# Editing a minibinder against a Rikenellaceae DUF4251 protein

A tryptophan sits in a loop of the site, among strands bearing both charged and hydrophobic side chains. The target is a DUF4251 domain-containing protein from Rikenellaceae, and the binder is a 91-residue minibinder. All structures and outcomes here are computed, with no experimental check.

Target sequence: MLVAVGAWAISSRSSTHSSDEDEVQSALNIESNASPKQHTAEQQARIERRAARLAEYEKQMDSIIMSHNYKFIPQTMQQLPAGMMRNLVNPMYEITVWSQAVDVCIPFLKGYVPPYYPVVFNYVLPSVMGYTAEKSSNGWQITFKSTMFTATDFTFLFEVSPHYGDVVLTISSPFYNSVQYTGNIVGI

Starting binder: GFRYRFILDGDKIEEERPGFTEEDEKFAEEVLKDATVIVLRKTKDENGKKVYFLVKVYKGSEVVERMKKEGLEPTLENFIEEAKKMVKELQ

The two are predicted to dock like this:
Amino acid sequence: MLVAVGAWAISSRSSTHSSDEDEVQSALNIESNASPKQHTAEQQARIERRAARLAEYEKQMDSIIMSHNYKFIPQTMQQLPAGMMRNLVNPMYEITVWSQAVDVCIPFLKGYVPPYYPVVFNYVLPSVMGYTAEKSSNGWQITFKSTMFTATDFTFLFEVSPHYGDVVLTISSPFYNSVQYTGNIVGI
Amino acid sequence: GFRYRFILDGDKIEEERPGFTEEDEKFAEEVLKDATVIVLRKTKDENGKKVYFLVKVYKGSEVVERMKKEGLEPTLENFIEEAKKMVKELQ
Repeated sequence: MLVAVGAWAISSRSSTHSSDEDEVQSALNIESNASPKQHTAEQQARIERRAARLAEYEKQMDSIIMSHNYKFIPQTMQQLPAGMMRNLVNPMYEITVWSQAVDVCIPFLKGYVPPYYPVVFNYVLPSVMGYTAEKSSNGWQITFKSTMFTATDFTFLFEVSPHYGDVVLTISSPFYNSVQYTGNIVGI
Repeated sequence: GFRYRFILDGDKIEEERPGFTEEDEKFAEEVLKDATVIVLRKTKDENGKKVYFLVKVYKGSEVVERMKKEGLEPTLENFIEEAKKMVKELQ
């Protein structure tokens, strides 16, 4: 019976990093003099609004990625496995993906062991190899390869959150430590 | 580096201009030489979705060198006008 179903028992809660945290806290703070039926209805309405926002995000992100016209805007970078995380504040850093071309402007740290060599990948790639974009319950995974005009293949892997705008990019190669970036994807 | 994009949409030439700061203006020639000018053709596929094709890339240094041969100062405005001339020559 809908009145008897505790909406928060459906507590398939989103991450504490989402804007939905205020709604969860509101639901948890509802326990005093209000009628049980009124609070249950309000809790259910909040859950439904949150689900609708998450569905709308998913629909928008699907549209962006399937359009094949989007850009990744990095906010941090970290050389793996143990590099320091750095904030990226230069507004020129981005990776733009079009149907067959990719424009790369993103810092990277070359090396396998110290000393490391900072560079900026700054290339318009007229084509890339092995482009795939696959959706799962874990969100989108987008991958492609390019030499970036070197003798070494670089693999780009974008992991797009299923429920939030967070994107993790990993740039890997056979000879250098991978560099990982956090940021967002937006449509063009 | 600094990107300037021209988008060819039929006979129209649209421009996408990123910000050019006061600091960039102080070092305009250096910034513009390190720039990338990107020319894209915008069209639609059979389902009506917009599609962009890469047509040409100019290094900023190519544009600046051409400006110098014409006696133009390395300002952003002169750079854009010179780059637009180069784009029109593609057609």

Each round edits the current lead, initially the starting binder.

## R3E+E16Q

Where does R3E+E16Q land relative to the starting binder? Far below it, with no reliable pose predicted. Binder Arg3, on the first strand, forms a salt bridge with target Asp103 and hydrogen bonds to Asn122 and the Val104 backbone. Glutamate there probably repels Asp103, though E16Q, which only grazes the target at Lys71 beforehand, is not tested separately.

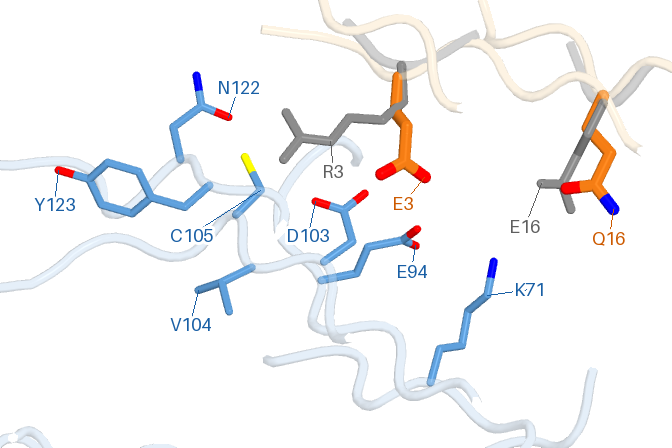
R3E+E16Q is overlaid on the earlier pose near Lys71, Asp103 and Asn122, with old side chains gray, new ones orange and target residues blue. Only one of the repeated predictions is pictured each time, with dashes for its possible hydrogen bonds; the text counts only contacts that most of the models share.

## F2M+V64L

Is F2M+V64L favourable for binding? It is predicted to be neutral, so the lead stands. In the binder's opening loop, Met2 rests against target Met92, which Phe2 only brushes, without evident benefit. Helical position 64 makes no lasting contact either way.

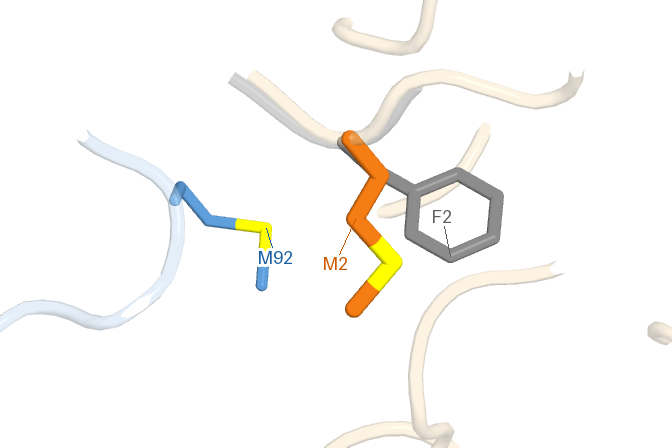
F2M is shown with target Met92.

## R5F+V57F

Does R5F+V57F favour or disfavour binding? It strongly disfavours predicted binding, leaving no dependable pose. Binder Arg5, on the first strand, pairs with target Glu94 and Asp103, hydrogen bonds to Thr96 and lies against Trp98, near the like-charged Lys71. Binder Val57, on the fourth strand, meets target Val124. Lost polar contacts or crowding by either ring could be responsible.

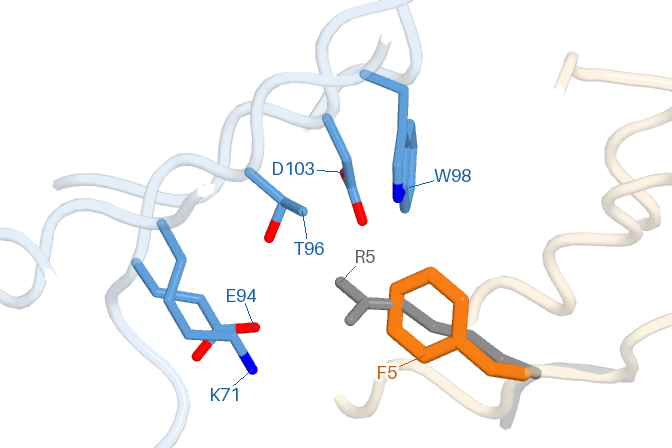
R5F is overlaid on the earlier pose near target Glu94, Trp98 and Asp103.

## G19D+L54A

Does G19D+L54A hold the target more firmly? No, much less firmly in the prediction. Binder Leu54, on the fourth strand, covers target Ala101, Val124 and Pro126, whereas alanine scarcely reaches Ala101. Binder Lys50 also loses its hydrogen bonds to target Asn69 and Ile188. Uncovering the hydrophobic patch is the likelier cause, since loop position 19 gives up only a glancing contact with target Met92.

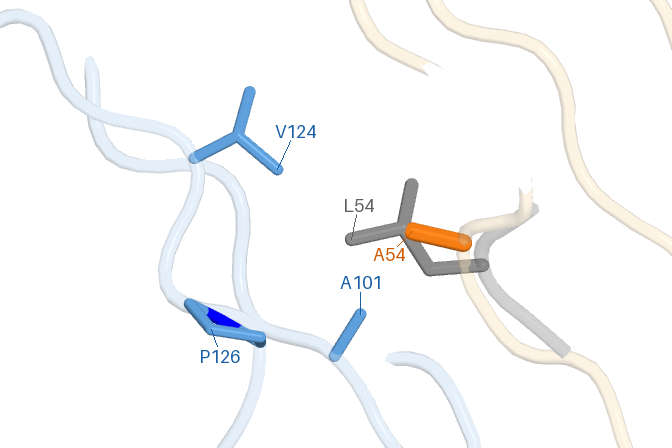
L54A is shown with target Ala101, Val124 and Pro126.

## I7F+F53N

How does I7F+F53N alter the interaction? It enhances the predicted interaction and becomes the current lead. Binder strand position 7 has no persistent contact before or after, and Asn53 gains only a faint one with target Gln100. The contacts do not explain the gain.

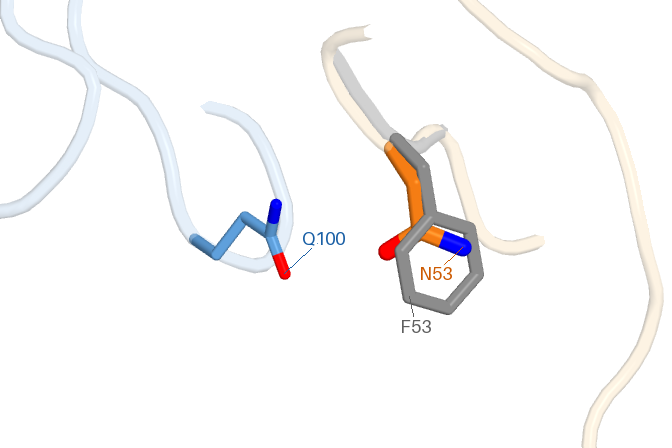
F53N is shown with target Gln100.

## I38E

Where does I38E land relative to the current lead? Far below, with no credible pose predicted. Binder Ile38, on the third strand, nestles against target Trp98, Asp103 and Val124. Glutamate probably buries a charge against hydrophobic surface and beside another acid.

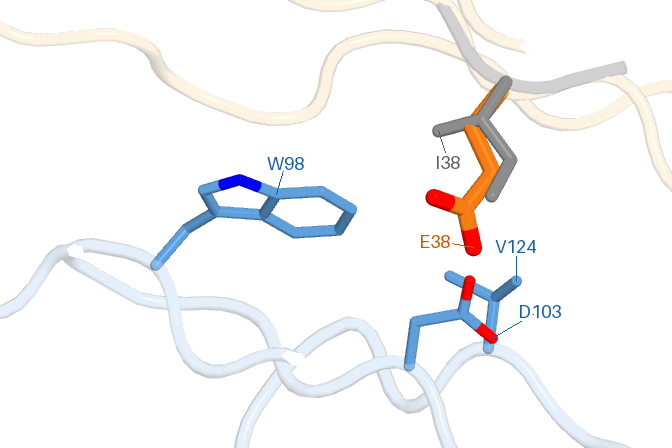
I38E is overlaid on the earlier pose near target Trp98, Asp103 and Val124.

## G1M

Is G1M a favourable change? Yes, it is predicted to be, and it is carried forward. Binder Gly1 only skims target Met92, Cys105 and Asn122, while methionine settles against Met92, Tyr93, Cys105 and Val120. Filling this largely hydrophobic patch apparently outweighs the contacts binder Ile38 loses with target Trp98 and Asp103.

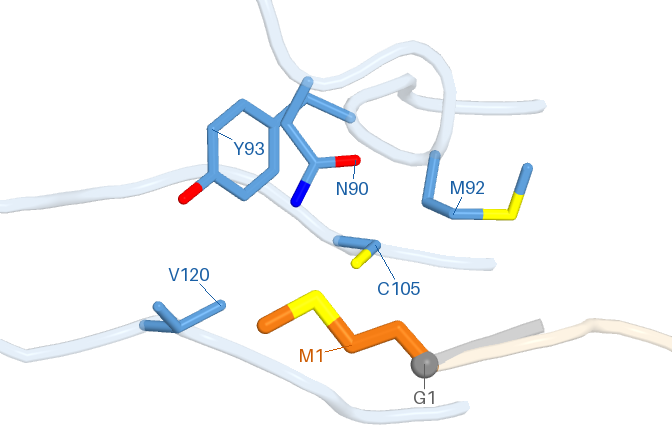
G1M is shown with target Met92, Tyr93, Cys105 and Val120.

## Y52E

Does Y52E help or hinder binding? It greatly hinders predicted binding. Binder Tyr52, on the fourth strand, lies against target Asn69 and Trp98. Glutamate hydrogen bonds to both and touches Ile188, while contacts shift elsewhere, weakening the packing of binder Phe2 and Arg3. The new bonds seem a poor substitute for a broad aromatic face.

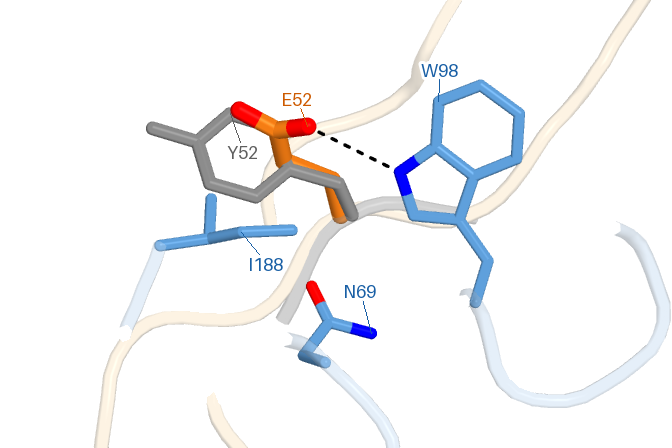
Y52E is shown near target Asn69, Trp98 and Ile188, with the old binder overlaid on the new pose.

## R3I+V51H

Is the target held more firmly with R3I+V51H? No, predicted binding is far weaker and the pose uncertain. Isoleucine cannot reproduce binder Arg3's salt bridge to target Asp103 or its side-chain hydrogen bonds. That is the likelier problem, as binder Val51, on the fourth strand, hardly meets target Ser99.

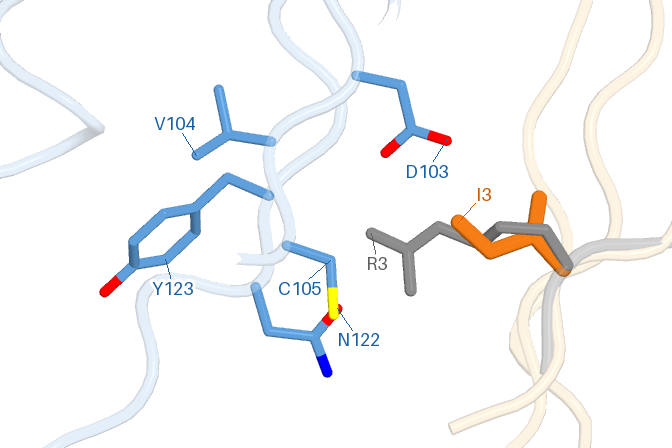
R3I is overlaid on the earlier pose near target Asp103, Val104 and Asn122.

## F2I+V57A

What does F2I+V57A do to the interaction? It diminishes it in the prediction. Binder Ile2 lacks Phe2's contact with target Met92, and binder Met1 loses that partner too. Ala57 still reaches target Val124. The loosened opening loop may be the cause, although the smaller alanine could contribute.

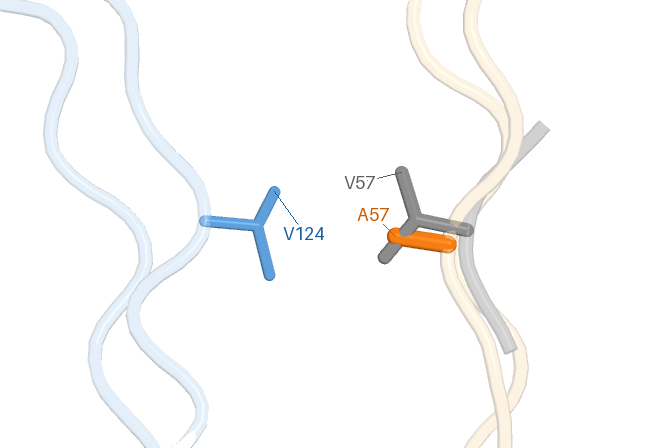
V57A is shown with target Val124.

## R5K+K50L

Where does R5K+K50L land? On par in predicted binding, so the lead is unchanged. Binder Lys5 stays against target Trp98 but loses the bonds to Glu94, Asp103 and Thr96, suggesting they are dispensable here. Binder Leu50 keeps the hydrogen bond to target Asn69, which uses the binder's backbone, and Ile38 regains contact with target Trp98 and Asp103.

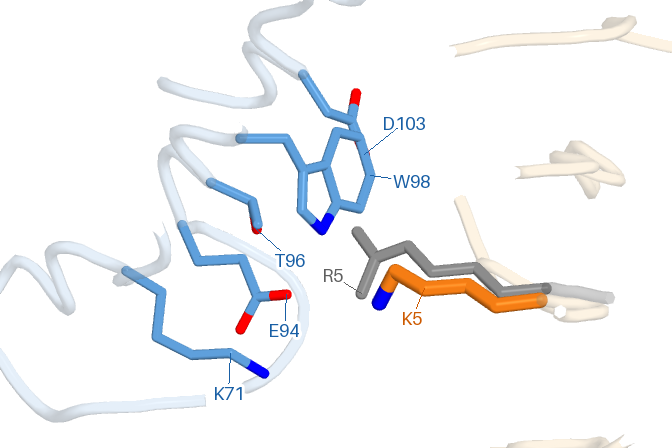
R5K is shown with target Glu94, Thr96, Trp98 and Asp103.

## R3K

Is R3K favourable? No, it is predicted to be highly unfavourable. Binder Lys3 keeps the links to target Asp103, Val104 and Asn122, although binder Met1 loses target Val120 and Arg5 loses Thr96. These changes hardly explain so large a drop. Arginine's flat, branched tip may offer a geometry that charge alone cannot.

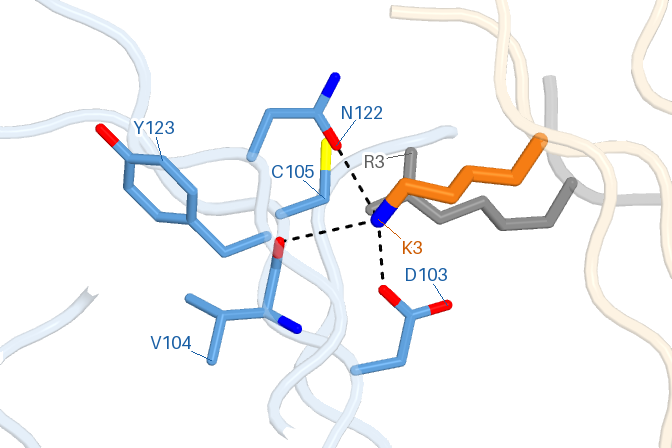
R3K is shown with target Asp103, Val104 and Asn122.

## M1F+R5Y

Does M1F+R5Y favour binding? It disfavours it, by prediction. Binder Phe1 retains target Met92, Cys105 and Val120 but misses Tyr93. Binder Tyr5 touches target Trp98 and hydrogen bonds to Asp103, but has no positive charge for this acidic spot. Either ring may fit less well than the flexible chain it replaces.

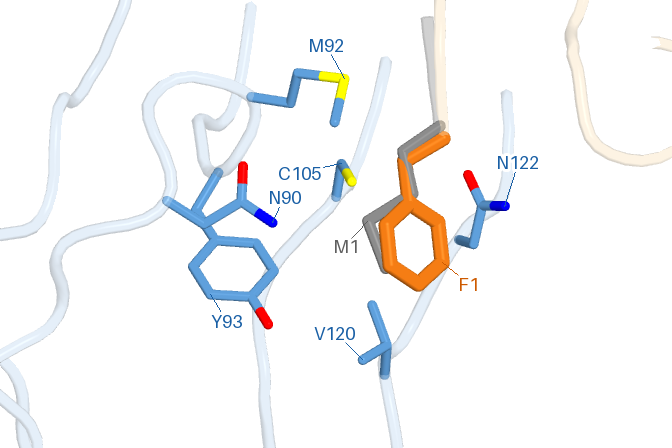
M1F is shown with target Met92, Tyr93, Cys105 and Val120.

## L40G

Does L40G tighten the hold on the target? No, the predicted hold is much looser. Binder Leu40, on the third strand, presses on target Trp98, which glycine scarcely reaches. Binder Phe7 and Ile38 pick up contact with that ring, but Arg5 loses it and Arg3 loses its bond to target Val104. Glycine probably leaves a gap and may also loosen the strand.

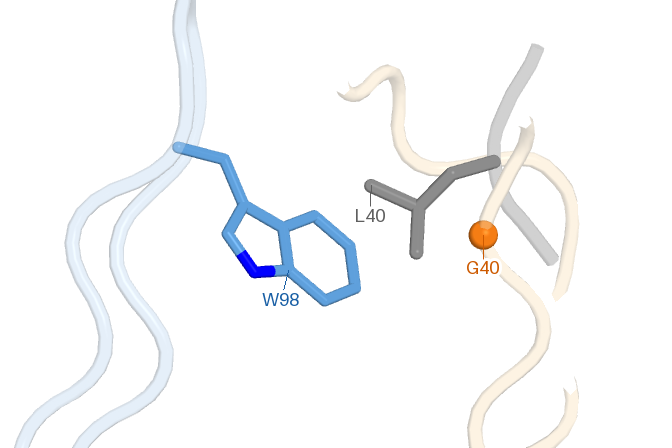
L40G is shown with target Trp98.

## R5E+L54Q

How does R5E+L54Q affect the interaction? It sharply diminishes it, and no trustworthy pose is predicted. Binder Glu5 would face the target acids Glu94 and Asp103 that arginine pairs with. Binder Gln54 would put a polar amide where leucine covers target Val124 and Pro126. Either mismatch could suffice.

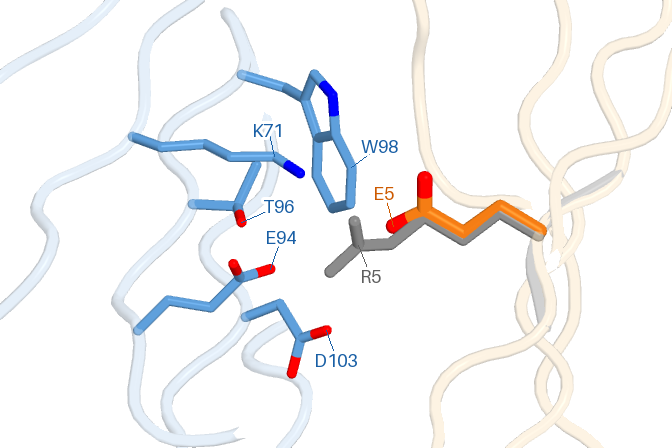
R5E is overlaid on the earlier pose near target Lys71, Glu94 and Asp103.

## I38K+N53S

Where does I38K+N53S stand against the current lead? Far below, without a convincing predicted pose. Binder Ile38 rests on target Val124, while Asn53 only brushes target Gln100. Taken with I38E, this suggests that position 38 dislikes charge of either sign, though N53S is not isolated.

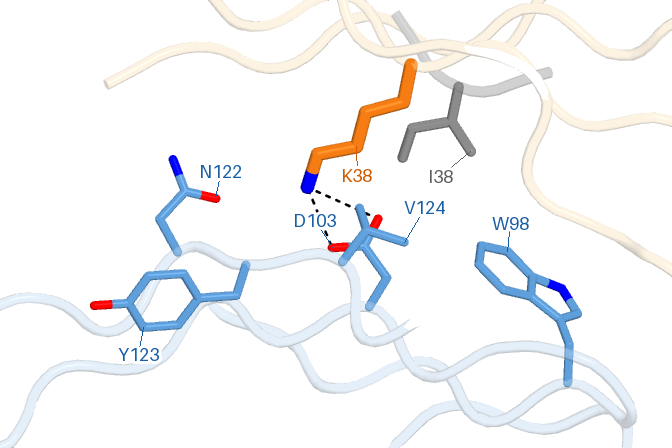
I38K is shown with target Trp98, Asp103 and Val124.

## K49Q+V51H

Is K49Q+V51H favourable? Yes, it is predicted to be, and it becomes the current lead. On the binder's fourth strand, Gln49 keeps lysine's contact with target Ser67 but drops its hydrogen bond to the Met66 backbone. Binder His51 hydrogen bonds to target Ser99, which valine only grazes. Binder Tyr52 adds a backbone-to-backbone bond with Ser99, and Ile38 regains target Trp98. Better anchoring at Ser99 may explain the gain, but neither edit is tested alone.

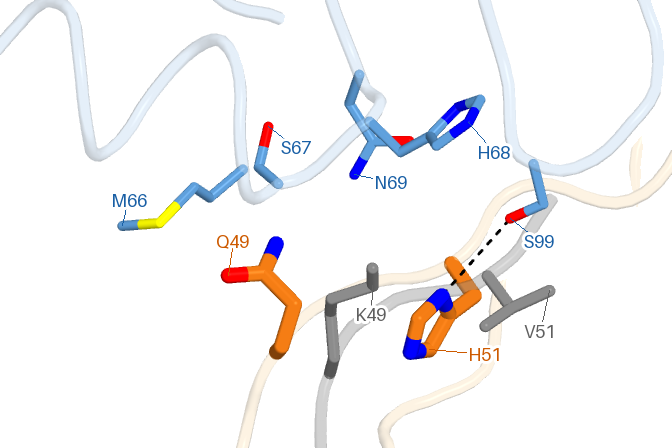
K49Q+V51H is shown with target Met66, Ser67 and Ser99.

## M1N+R3M

Does M1N+R3M favour or disfavour binding? It heavily disfavours predicted binding, and no reliable pose emerges. Binder Asn1 is short and polar for the target's Met92, Tyr93, Cys105 and Val120 patch. Binder Met3 cannot replace arginine's salt bridge to target Asp103. Both losses plausibly matter.

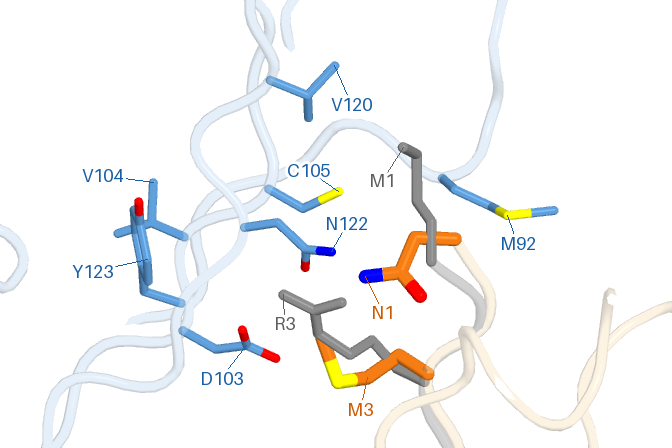
M1N+R3M is overlaid on the earlier pose near target Met92, Asp103, Val120 and Asn122.

## The resulting design

The best design carries G1M+I7F+K49Q+V51H+F53N. It is predicted to bind far better than the starting binder, with a confidently modelled interface.

Final binder: MFRYRFFLDGDKIEEERPGFTEEDEKFAEEVLKDATVIVLRKTKDENGQKHYNLVKVYKGSEVVERMKKEGLEPTLENFIEEAKKMVKELQ

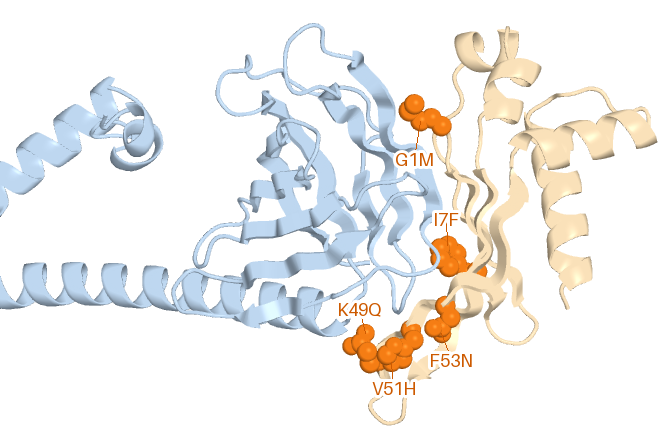
The final complex shows the target in pale blue and the binder in pale orange, with side chains that differ from the start as orange spheres.

## What this target wants

The predictions favour arginine at binder position 3, facing target Asp103, Val104 and Asn122; even lysine fares badly. Position 5 appears to suit a long, positive side chain beside target Trp98, and lysine is tolerated.

They also favour hydrophobic cover: binder Ile38, Leu40 and aromatic Tyr52 around target Trp98, and binder Leu54 and Val57 at target Val124. Binder Met1 fills the patch around target Cys105 and Val120, with phenylalanine or methionine at position 2 against target Met92. At the edge, binder His51, introduced with Gln49, offers a hydrogen bond to target Ser99.

The predictions argue against charge at binder position 38, acids at 3, 5 or 52, and stripping back the side chains at 40 or 54, though the evidence at 5 and 54 comes only from paired edits.